# Shaping a minibinder against a Staphylococcus DUF1722 protein

The starting design is a 65-residue minibinder that lays two helices and a trailing loop against a largely helical surface of its target, a DUF1722 domain-containing protein from Staphylococcus. Every structure and binding effect described here is computed, not measured.

Target sequence: MKEITKIQKYWHYQKYNVMMRDYRDYLHIKTIIKHGATYEELIQAIDTILQKPIGHKAFINTFQHLWGYFKKEATIEEKEHYLQIMDLLESQSTHYTSYIHFIQQLIQKYNNQYLYQSAIMDIS

Starting binder: DVEKLERFLATSAEAMARYRRVREEAAAEGASPEESARRIEPFFDEMTAIPDEHFGPDIGESNDF

Computed backbone of the complex, before any changes:
């Protein structure tokens, strides 16, 4: 497999893991890829980022981006659940895993092939 | 950039505060589930528009970089 293909697949897999740590780190990875980072450099940079805890503001941003894949298809009940989670996040809830499980359920229900390949599916 | 993220989060928090108020008012009035859903429906449209306004096309759908 060509190096650029490995880079693209790994970034696709990890981008939301990185984004929920810190949005600046997400932008940093995009920049090093654009400027010719090797696959090994990419792995090392992401490994360092993923040692950080989930950032609350970064998670809110990431959660809304993930929800965006389903906004046109979601039922009224799912939309209400989304807003309920947003209310909890704005009230400083840190139950991130349960909110990720909600996204995983949407990915499975609506068979989103792009997101099936994300590390989001591997969070338990 | 970081400033864009902060504006996005502030706008989102303000919209959520309005949503919370509408939800609480509907509950206090004993609104039916259908009436409550009608009152909150505009917030789905508003919340949907906020990410697009701040980030453009969804960064996850077709853009790997």
């Amino acid at each position: 497999m060509k190096e650029i293909t490995k880079i693209q697949k790994y970034w696709h897999y990890q981008k939301y893991n990185v984004m929920m740590r810190d949005y600046r780190d997400y932008l940093h990875i995009k920049t090093i890829i654009k400027h010719g980072a090797t696959y090994e450099e990419l792995i090392q940079a992401i490994d360092t980022i993923l040692q950080k805890p989930i950032g609350h503001k970064a998670f809110i941003n990431t959660f809304q981006h993930l929800w965006g894949y389903f906004k046109k298809e979601a039922t009224i009940e799912e939309k209400e659940h989304y807003l309920q989670i947003m209310d909890l996040l704005e009230s400083q809830s840190t139950h991130y895993t349960s909110y990720i499980h909600f996204i995983q359920q949407l990915i499975q229900k609506y068979n989103n092939q792009y997101l099936y390949q994300s590390a989001i599916m591997d969070i338990s | 950039d970081v400033e864009k993220l902060e504006r996005f989060l502030a706008t989102s928090a303000e919209a959520m505060a309005r949503y919370r108020r509408v939800r609480e008012e509907a509950a206090a009035e004993g609104a039916s589930p259908e009436e409550s859903a009608r009152r909150i429906e505009p917030f789905f449209d508003e919340m949907t528009a906020i990410p697009d306004e701040h980030f453009g096309p969804d960064i996850g759908e077709s853009n790997d970089f």

The binder's first helix runs from target Tyr23 and Arg24, past Asn61 and Gln64, to Leu83 and Asp87. Its second helix meets target Ile76, Glu80 and Lys71, and its loop passes target His65 and Tyr69. All changes are made to the binder.

## Round 1

Binder Arg20, in the first helix, forms a salt bridge with target Asp87, while binder Phe44, in the second, rests against target Ile76, Lys79, Glu80 and Leu83. What does Arg20Tyr + Phe44Ile do?

The pair is predicted to weaken binding greatly and is dropped. No reliable pose emerges. Losing the charge pair, the broad ring or both could be responsible.

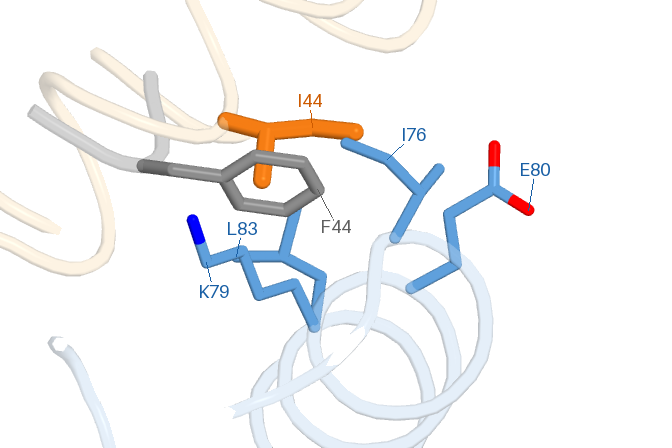
Phe44Ile beside target Ile76, Lys79, Glu80 and Leu83, with the old side chain gray, the new one orange and target residues blue. The close-ups each come from a single predicted structure, whose polar contacts are dashed; the text counts only contacts that most of the models share.

## Round 2

In the binder's first helix, Leu5 touches target Tyr23 and Asn61, and Leu9 touches target Lys57 and Ile60. How does Leu5Tyr + Leu9Met fare?

It is predicted to weaken binding, so both leucines stay. The binder cannot be placed with confidence, leaving tyrosine's bulk and methionine's flexibility as possible causes.

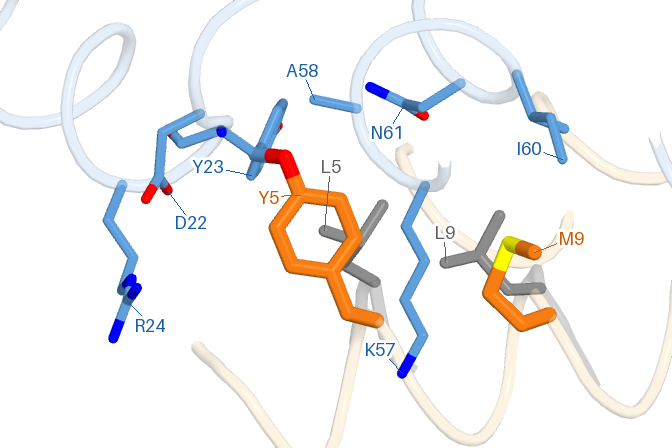
Leu5Tyr + Leu9Met near target Tyr23, Lys57, Ile60 and Asn61.

## Round 3

Ile59, in the binder's loop, leans on target His65. What follows from Ile59Gly?

This change is predicted to weaken binding, and the starting design stands. The pose becomes uncertain, plausibly because glycine removes a nonpolar contact and loosens the backbone.

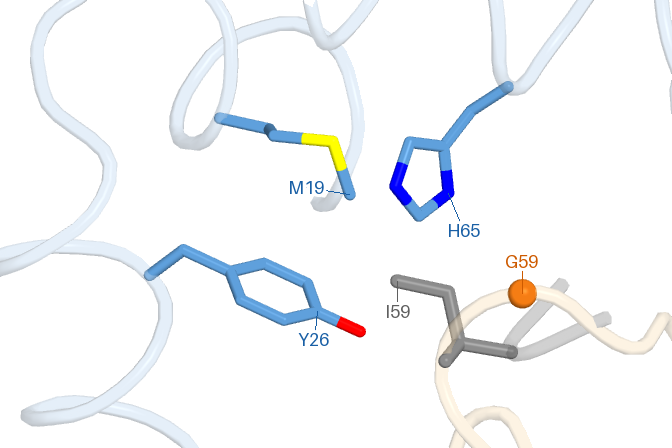
Ile59Gly with target Met19, Tyr26 and His65.

## Round 4

Glu41, in the binder's second helix, has no lasting contact with the target. What is the effect of Glu41Arg?

It is predicted to strengthen binding greatly, giving a new best design so far. Arg41 makes no steady contact either, although binder Tyr19 now touches target Asp87. The contacts do not explain so large a gain; reducing the binder's negative charge may contribute.

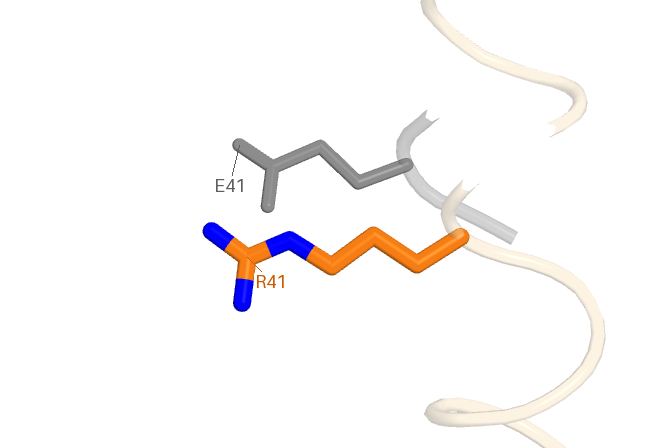
Glu41Arg, with no target residue near enough to be drawn.

## Round 5

With Arg41 in place, binder Ile59 still lies against target His65. How does Ile59Gly play out here?

The change is predicted to weaken binding sharply and is discarded. Again there is no dependable pose, suggesting that the loop still needs this side chain.

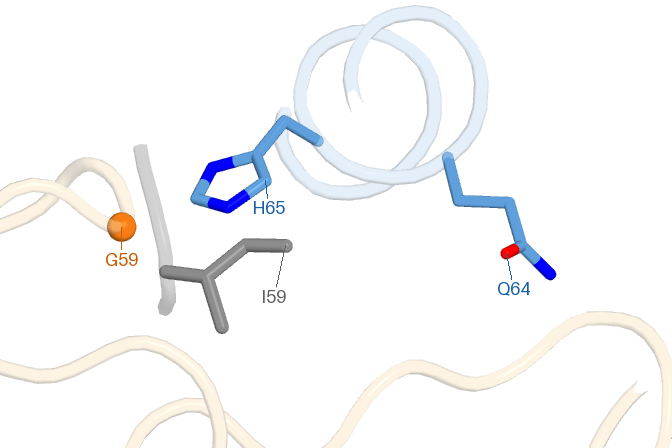
Ile59Gly beside target Gln64 and His65.

## Round 6

Glu61, in the binder's loop, now only grazes target Tyr69. What comes of Glu61Ala?

Alanine is predicted to weaken binding, so glutamate stays. Ala61 also grazes target Tyr69, and binder Glu6 gains a salt bridge to target Lys57. Neither contact accounts for the loss.

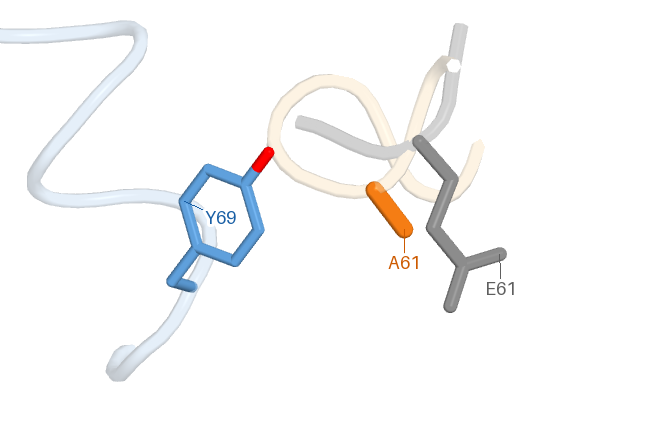
Glu61Ala next to target Tyr69.

## Round 7

Phe55, in the binder's second helix, sits against target His65. What does Phe55Ile bring?

It is predicted to weaken binding substantially and is set aside. No trustworthy pose is found. A shorter, branched side chain probably cannot replace a flat ring against the histidine.

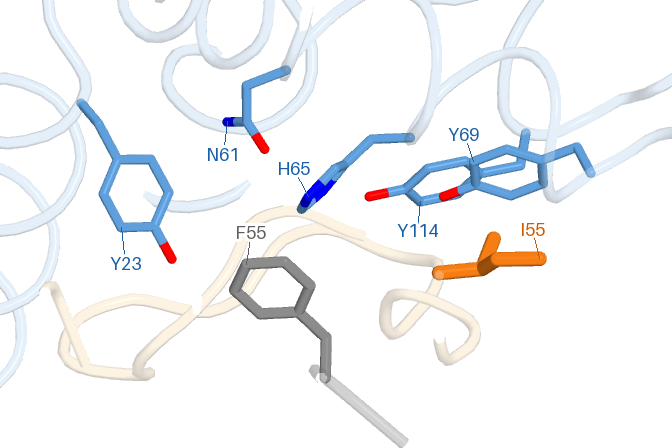
Phe55Ile laid onto the earlier design's pose, with target Tyr23, Asn61, His65, Tyr69 and Tyr114.

## Round 8

Binder Phe44 covers target Ile76, Lys79, Glu80 and Leu83. Does Phe44Tyr alter the prediction?

Predicted binding is about the same, and phenylalanine is retained. Tyr44 keeps those contacts and adds a hydrogen bond to target Glu80. The ring likely does the work, while the new bond may merely replace one to water.

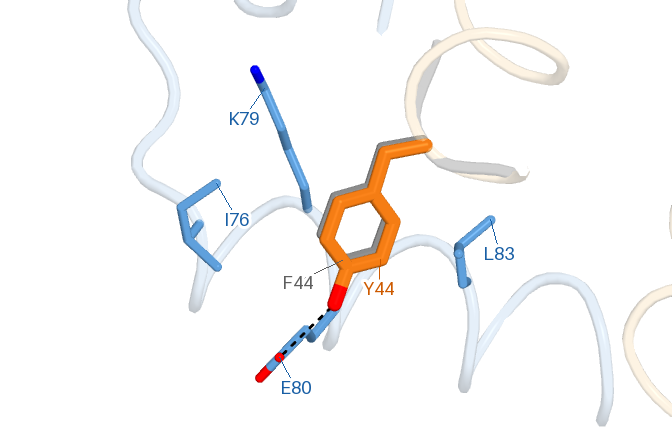
Phe44Tyr among target Ile76, Lys79, Glu80 and Leu83.

## Round 9

Phe8, in the binder's first helix, lies across target Asn61 and Gln64. Where does Phe8Asn lead?

Asparagine is predicted to weaken binding markedly and is rejected. It only brushes those two residues, and the binder shifts. New contacts form with target Trp67, Gln64 and Tyr26, but binder Ile59 leaves target His65. Though polar, this patch seems to prefer a broad nonpolar cover.

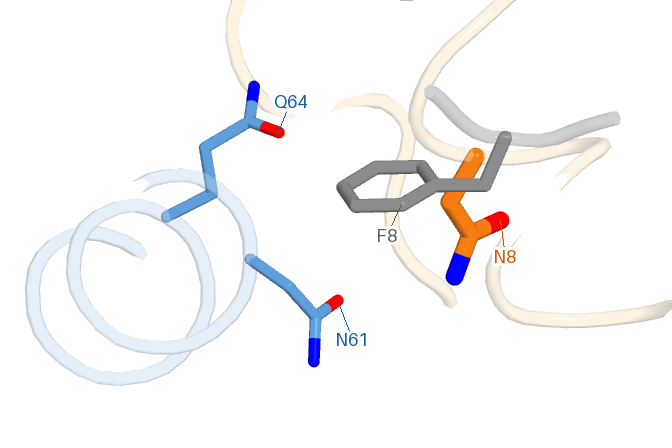
Phe8Asn with target Asn61 and Gln64.

## Round 10

Ala10, in the binder's first helix, has no steady partner, while binder Ile59 touches target His65. What about Ala10Arg + Ile59Gly?

Together they are predicted to weaken binding greatly, and neither is kept. The pose is unresolved. Ile59Gly alone does similar damage in round 5, so it could explain this result without any effect from Arg10.

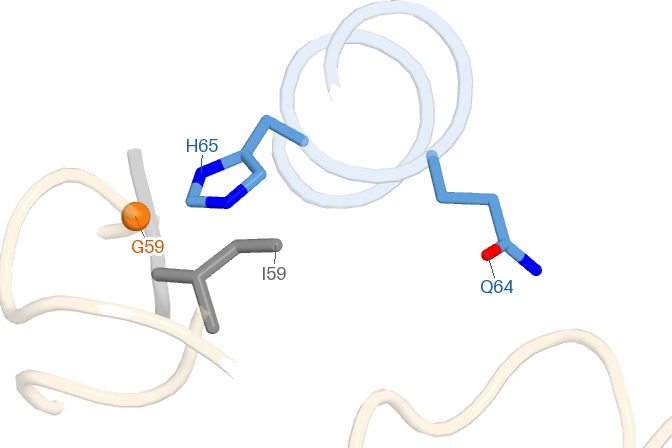
Ile59Gly near target Gln64 and His65.

## Round 11

Binder Val2, in the first helix, contacts target Arg24, and binder Phe65, at the loop's end, skims target Trp11. How does Val2Ile + Phe65Gln compare?

The pair is predicted to strengthen binding and joins Arg41 in the best design so far. Ile2 stays on target Arg24, while Gln65 settles against target Tyr114. Fuller packing or a more suitable polar tail could help, but their shares cannot be separated.

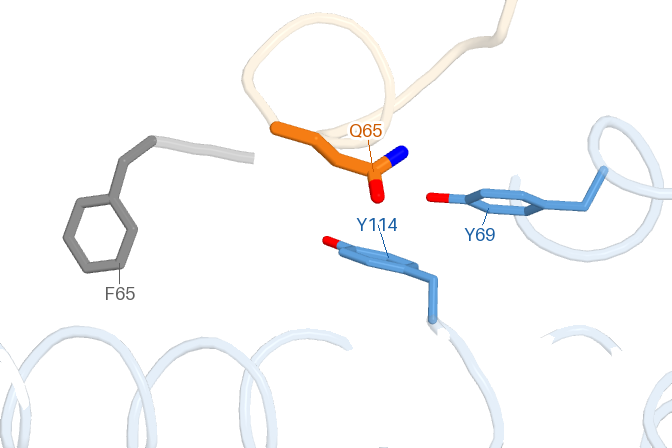
Phe65Gln with target Tyr69 and Tyr114, the old binder laid onto the new pose.

## Round 12

Binder Met16, in the first helix, nestles among target Leu83, Met86, Asp87 and Glu90. Binder Met47, in the second, meets that same leucine. What happens with Met16Tyr + Met47Tyr?

These changes are predicted to weaken binding severely, so both methionines remain. No clear pose results. One or both rigid rings may crowd a space that flexible methionine can fit.

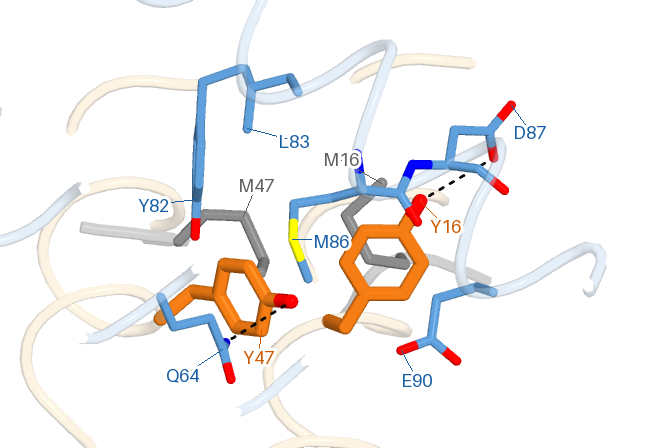
Met16Tyr + Met47Tyr with target Gln64, Tyr82, Leu83, Met86, Asp87 and Glu90.

## Round 13

In the binder's loop, Asp58 lacks a steady contact and Gln65 touches target Tyr114. What does Asp58Ile + Gln65Phe yield?

The combination is predicted to weaken binding greatly and is abandoned. The binder's placement is uncertain. A more hydrophobic loop may be unfavorable, though neither change is isolated.

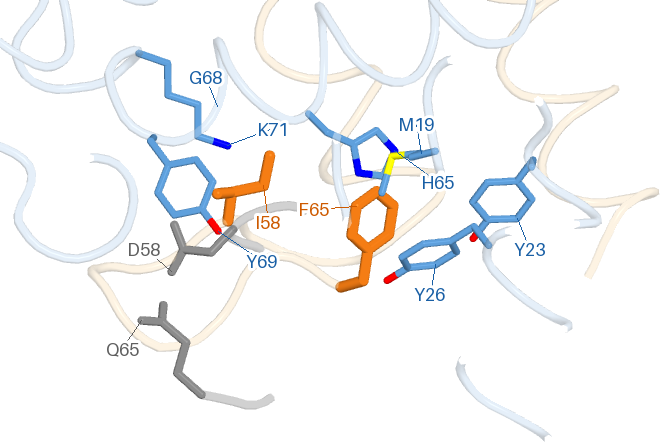
Asp58Ile + Gln65Phe laid onto the earlier design's pose, with target residues including Tyr26, His65, Tyr69 and Lys71.

## Round 14

Binder Phe8 still spans target Asn61 and Gln64. How does Phe8His turn out?

Histidine is predicted to weaken binding sharply, and phenylalanine stays. His8 hydrogen-bonds to target Gln64, and the binder moves, gaining backbone hydrogen bonds with target Lys71 and His65 and a contact with target Gly68. As with asparagine, a smaller polar group appears unable to hold the original arrangement.

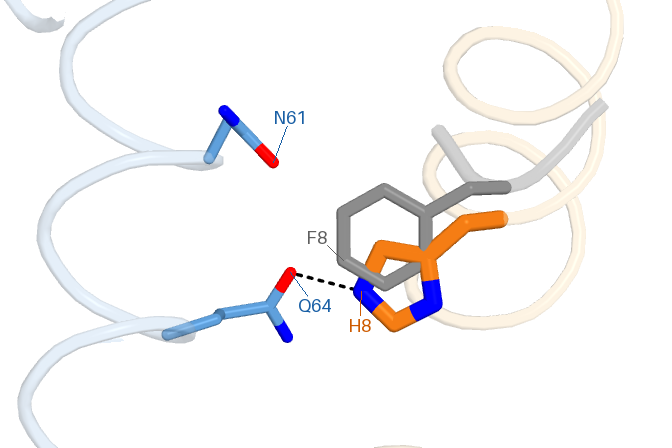
Phe8His beside target Asn61 and Gln64.

## Round 15

Asp1, at the binder's tip, lightly touches target Tyr23 and Leu27, while binder Leu5 meets target Tyr23 and Asn61. What results from Asp1Val + Leu5Ile?

The pair is predicted to weaken binding substantially and is not kept. Val1 presses on target Tyr23 and Leu27, and Ile5 keeps leucine's partners. However, the pose moves, parting binder Phe8 from target Asn61 and binder Tyr19 from target Asp87. Local packing may come at the expense of the wider fit.

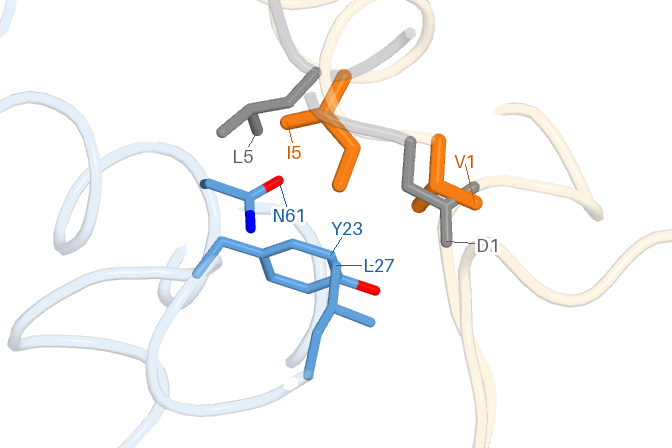
Asp1Val + Leu5Ile with target Tyr23, Leu27 and Asn61.

## Round 16

Pro51, in the binder's second helix, just reaches target Gln64. What does Pro51Ser do?

Serine is predicted to strengthen binding greatly and enters the best design so far. Ser51 rests against target Lys71 and hydrogen-bonds to it, and binder Gly56 adds a backbone hydrogen bond to that lysine. Binder Phe55 gains target Gln64, and binder Met47 trades target Leu83 for Tyr82. Binder Phe8 and Thr48 lose target Asn61 and Lys71, respectively. The new bonds probably help, as may relieving the helix of a proline.

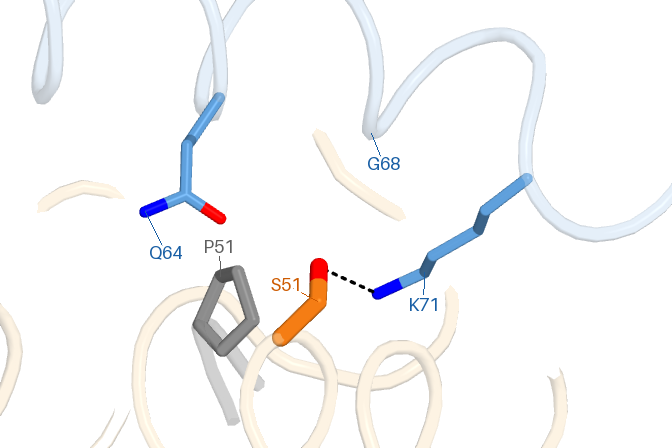
Pro51Ser with target Gln64, Gly68 and Lys71.

## Round 17

Binder Ile59 now contacts target His65, Gly68 and Tyr69. How does Ile59Val fare?

Binding is predicted to hold roughly steady, and isoleucine is kept. Val59 loses target His65 but retains Gly68 and Tyr69. Unlike glycine, valine apparently offers enough bulk and stiffness to seat the loop.

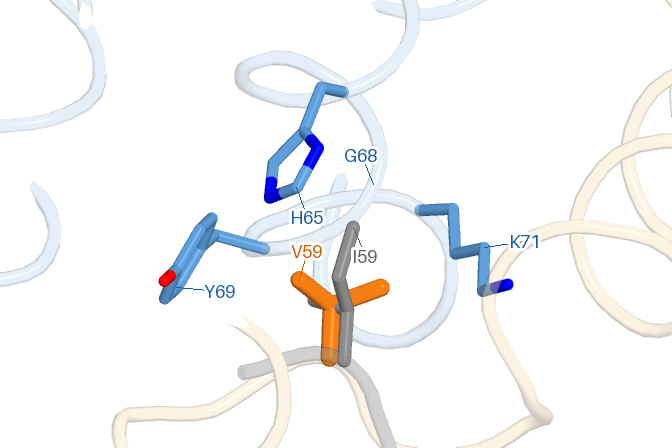
Ile59Val with target His65, Gly68, Tyr69 and Lys71.

## Round 18

Binder Asp1 brushes target Leu27, and binder Leu5 rests on target Tyr23 and Asn61. What follows from Asp1Lys + Leu5Gln?

The pair leaves predicted binding essentially unchanged and is not adopted. Gln5 keeps leucine's partners, while Lys1 lies against target Leu27, near the like charge of target Lys30. Binder Leu9 and Met47 lose target Lys57 and Tyr82, respectively. Both changes may be tolerated, or their effects may cancel.

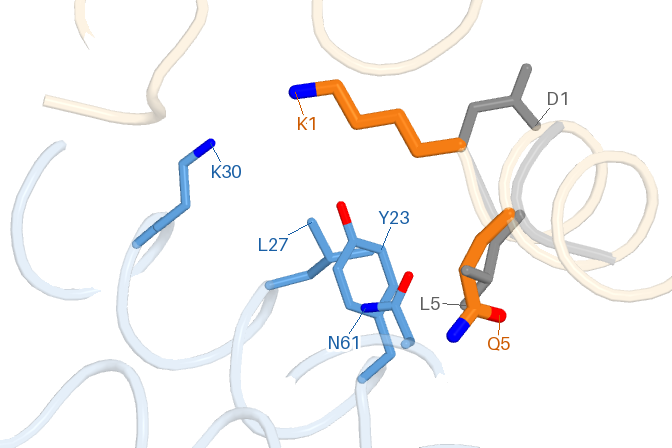
Asp1Lys + Leu5Gln with target Tyr23, Leu27, Lys30 and Asn61.

## The resulting design

The best design overall comes from round 16 and carries Val2Ile + Glu41Arg + Pro51Ser + Phe65Gln. It has a confidently modelled interface and is predicted to bind far more strongly than the start.

Final binder: DIEKLERFLATSAEAMARYRRVREEAAAEGASPEESARRIRPFFDEMTAISDEHFGPDIGESNDQ

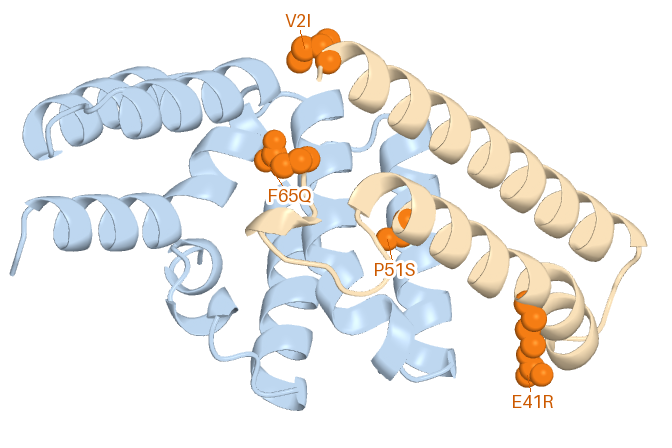
The whole final complex, with the target pale blue, the binder pale orange and side chains that differ from the start as orange spheres.

## What this target wants

Along the binder's first helix, the predictions favor phenylalanine at position 8 over target Gln64, flanked by nonpolar Ile2, Leu5 and Leu9, although position 5 accepts glutamine when paired with Lys1. The favored design also keeps Ser12 hydrogen-bonded to target Gln64, Met16 and Tyr19 against target Leu83, and Arg20 paired with target Asp87.

In the binder's second helix and loop, they favor an aromatic ring at 44, methionine at 47, phenylalanine at 55 and isoleucine or valine at 59. Polar groups from binder Ser51, Asp52 and the Gly56 backbone surround target Lys71. Binder Arg41 and Glu61 are preferred for reasons the contacts leave open, and Gln65 is supported only by paired changes.

The predictions argue against glycine at binder position 59, smaller polar residues at 8 and isoleucine at 55. They also disfavor, as pairs, Arg20Tyr + Phe44Ile, Leu5Tyr + Leu9Met, Met16Tyr + Met47Tyr, Asp58Ile + Gln65Phe and Asp1Val + Leu5Ile.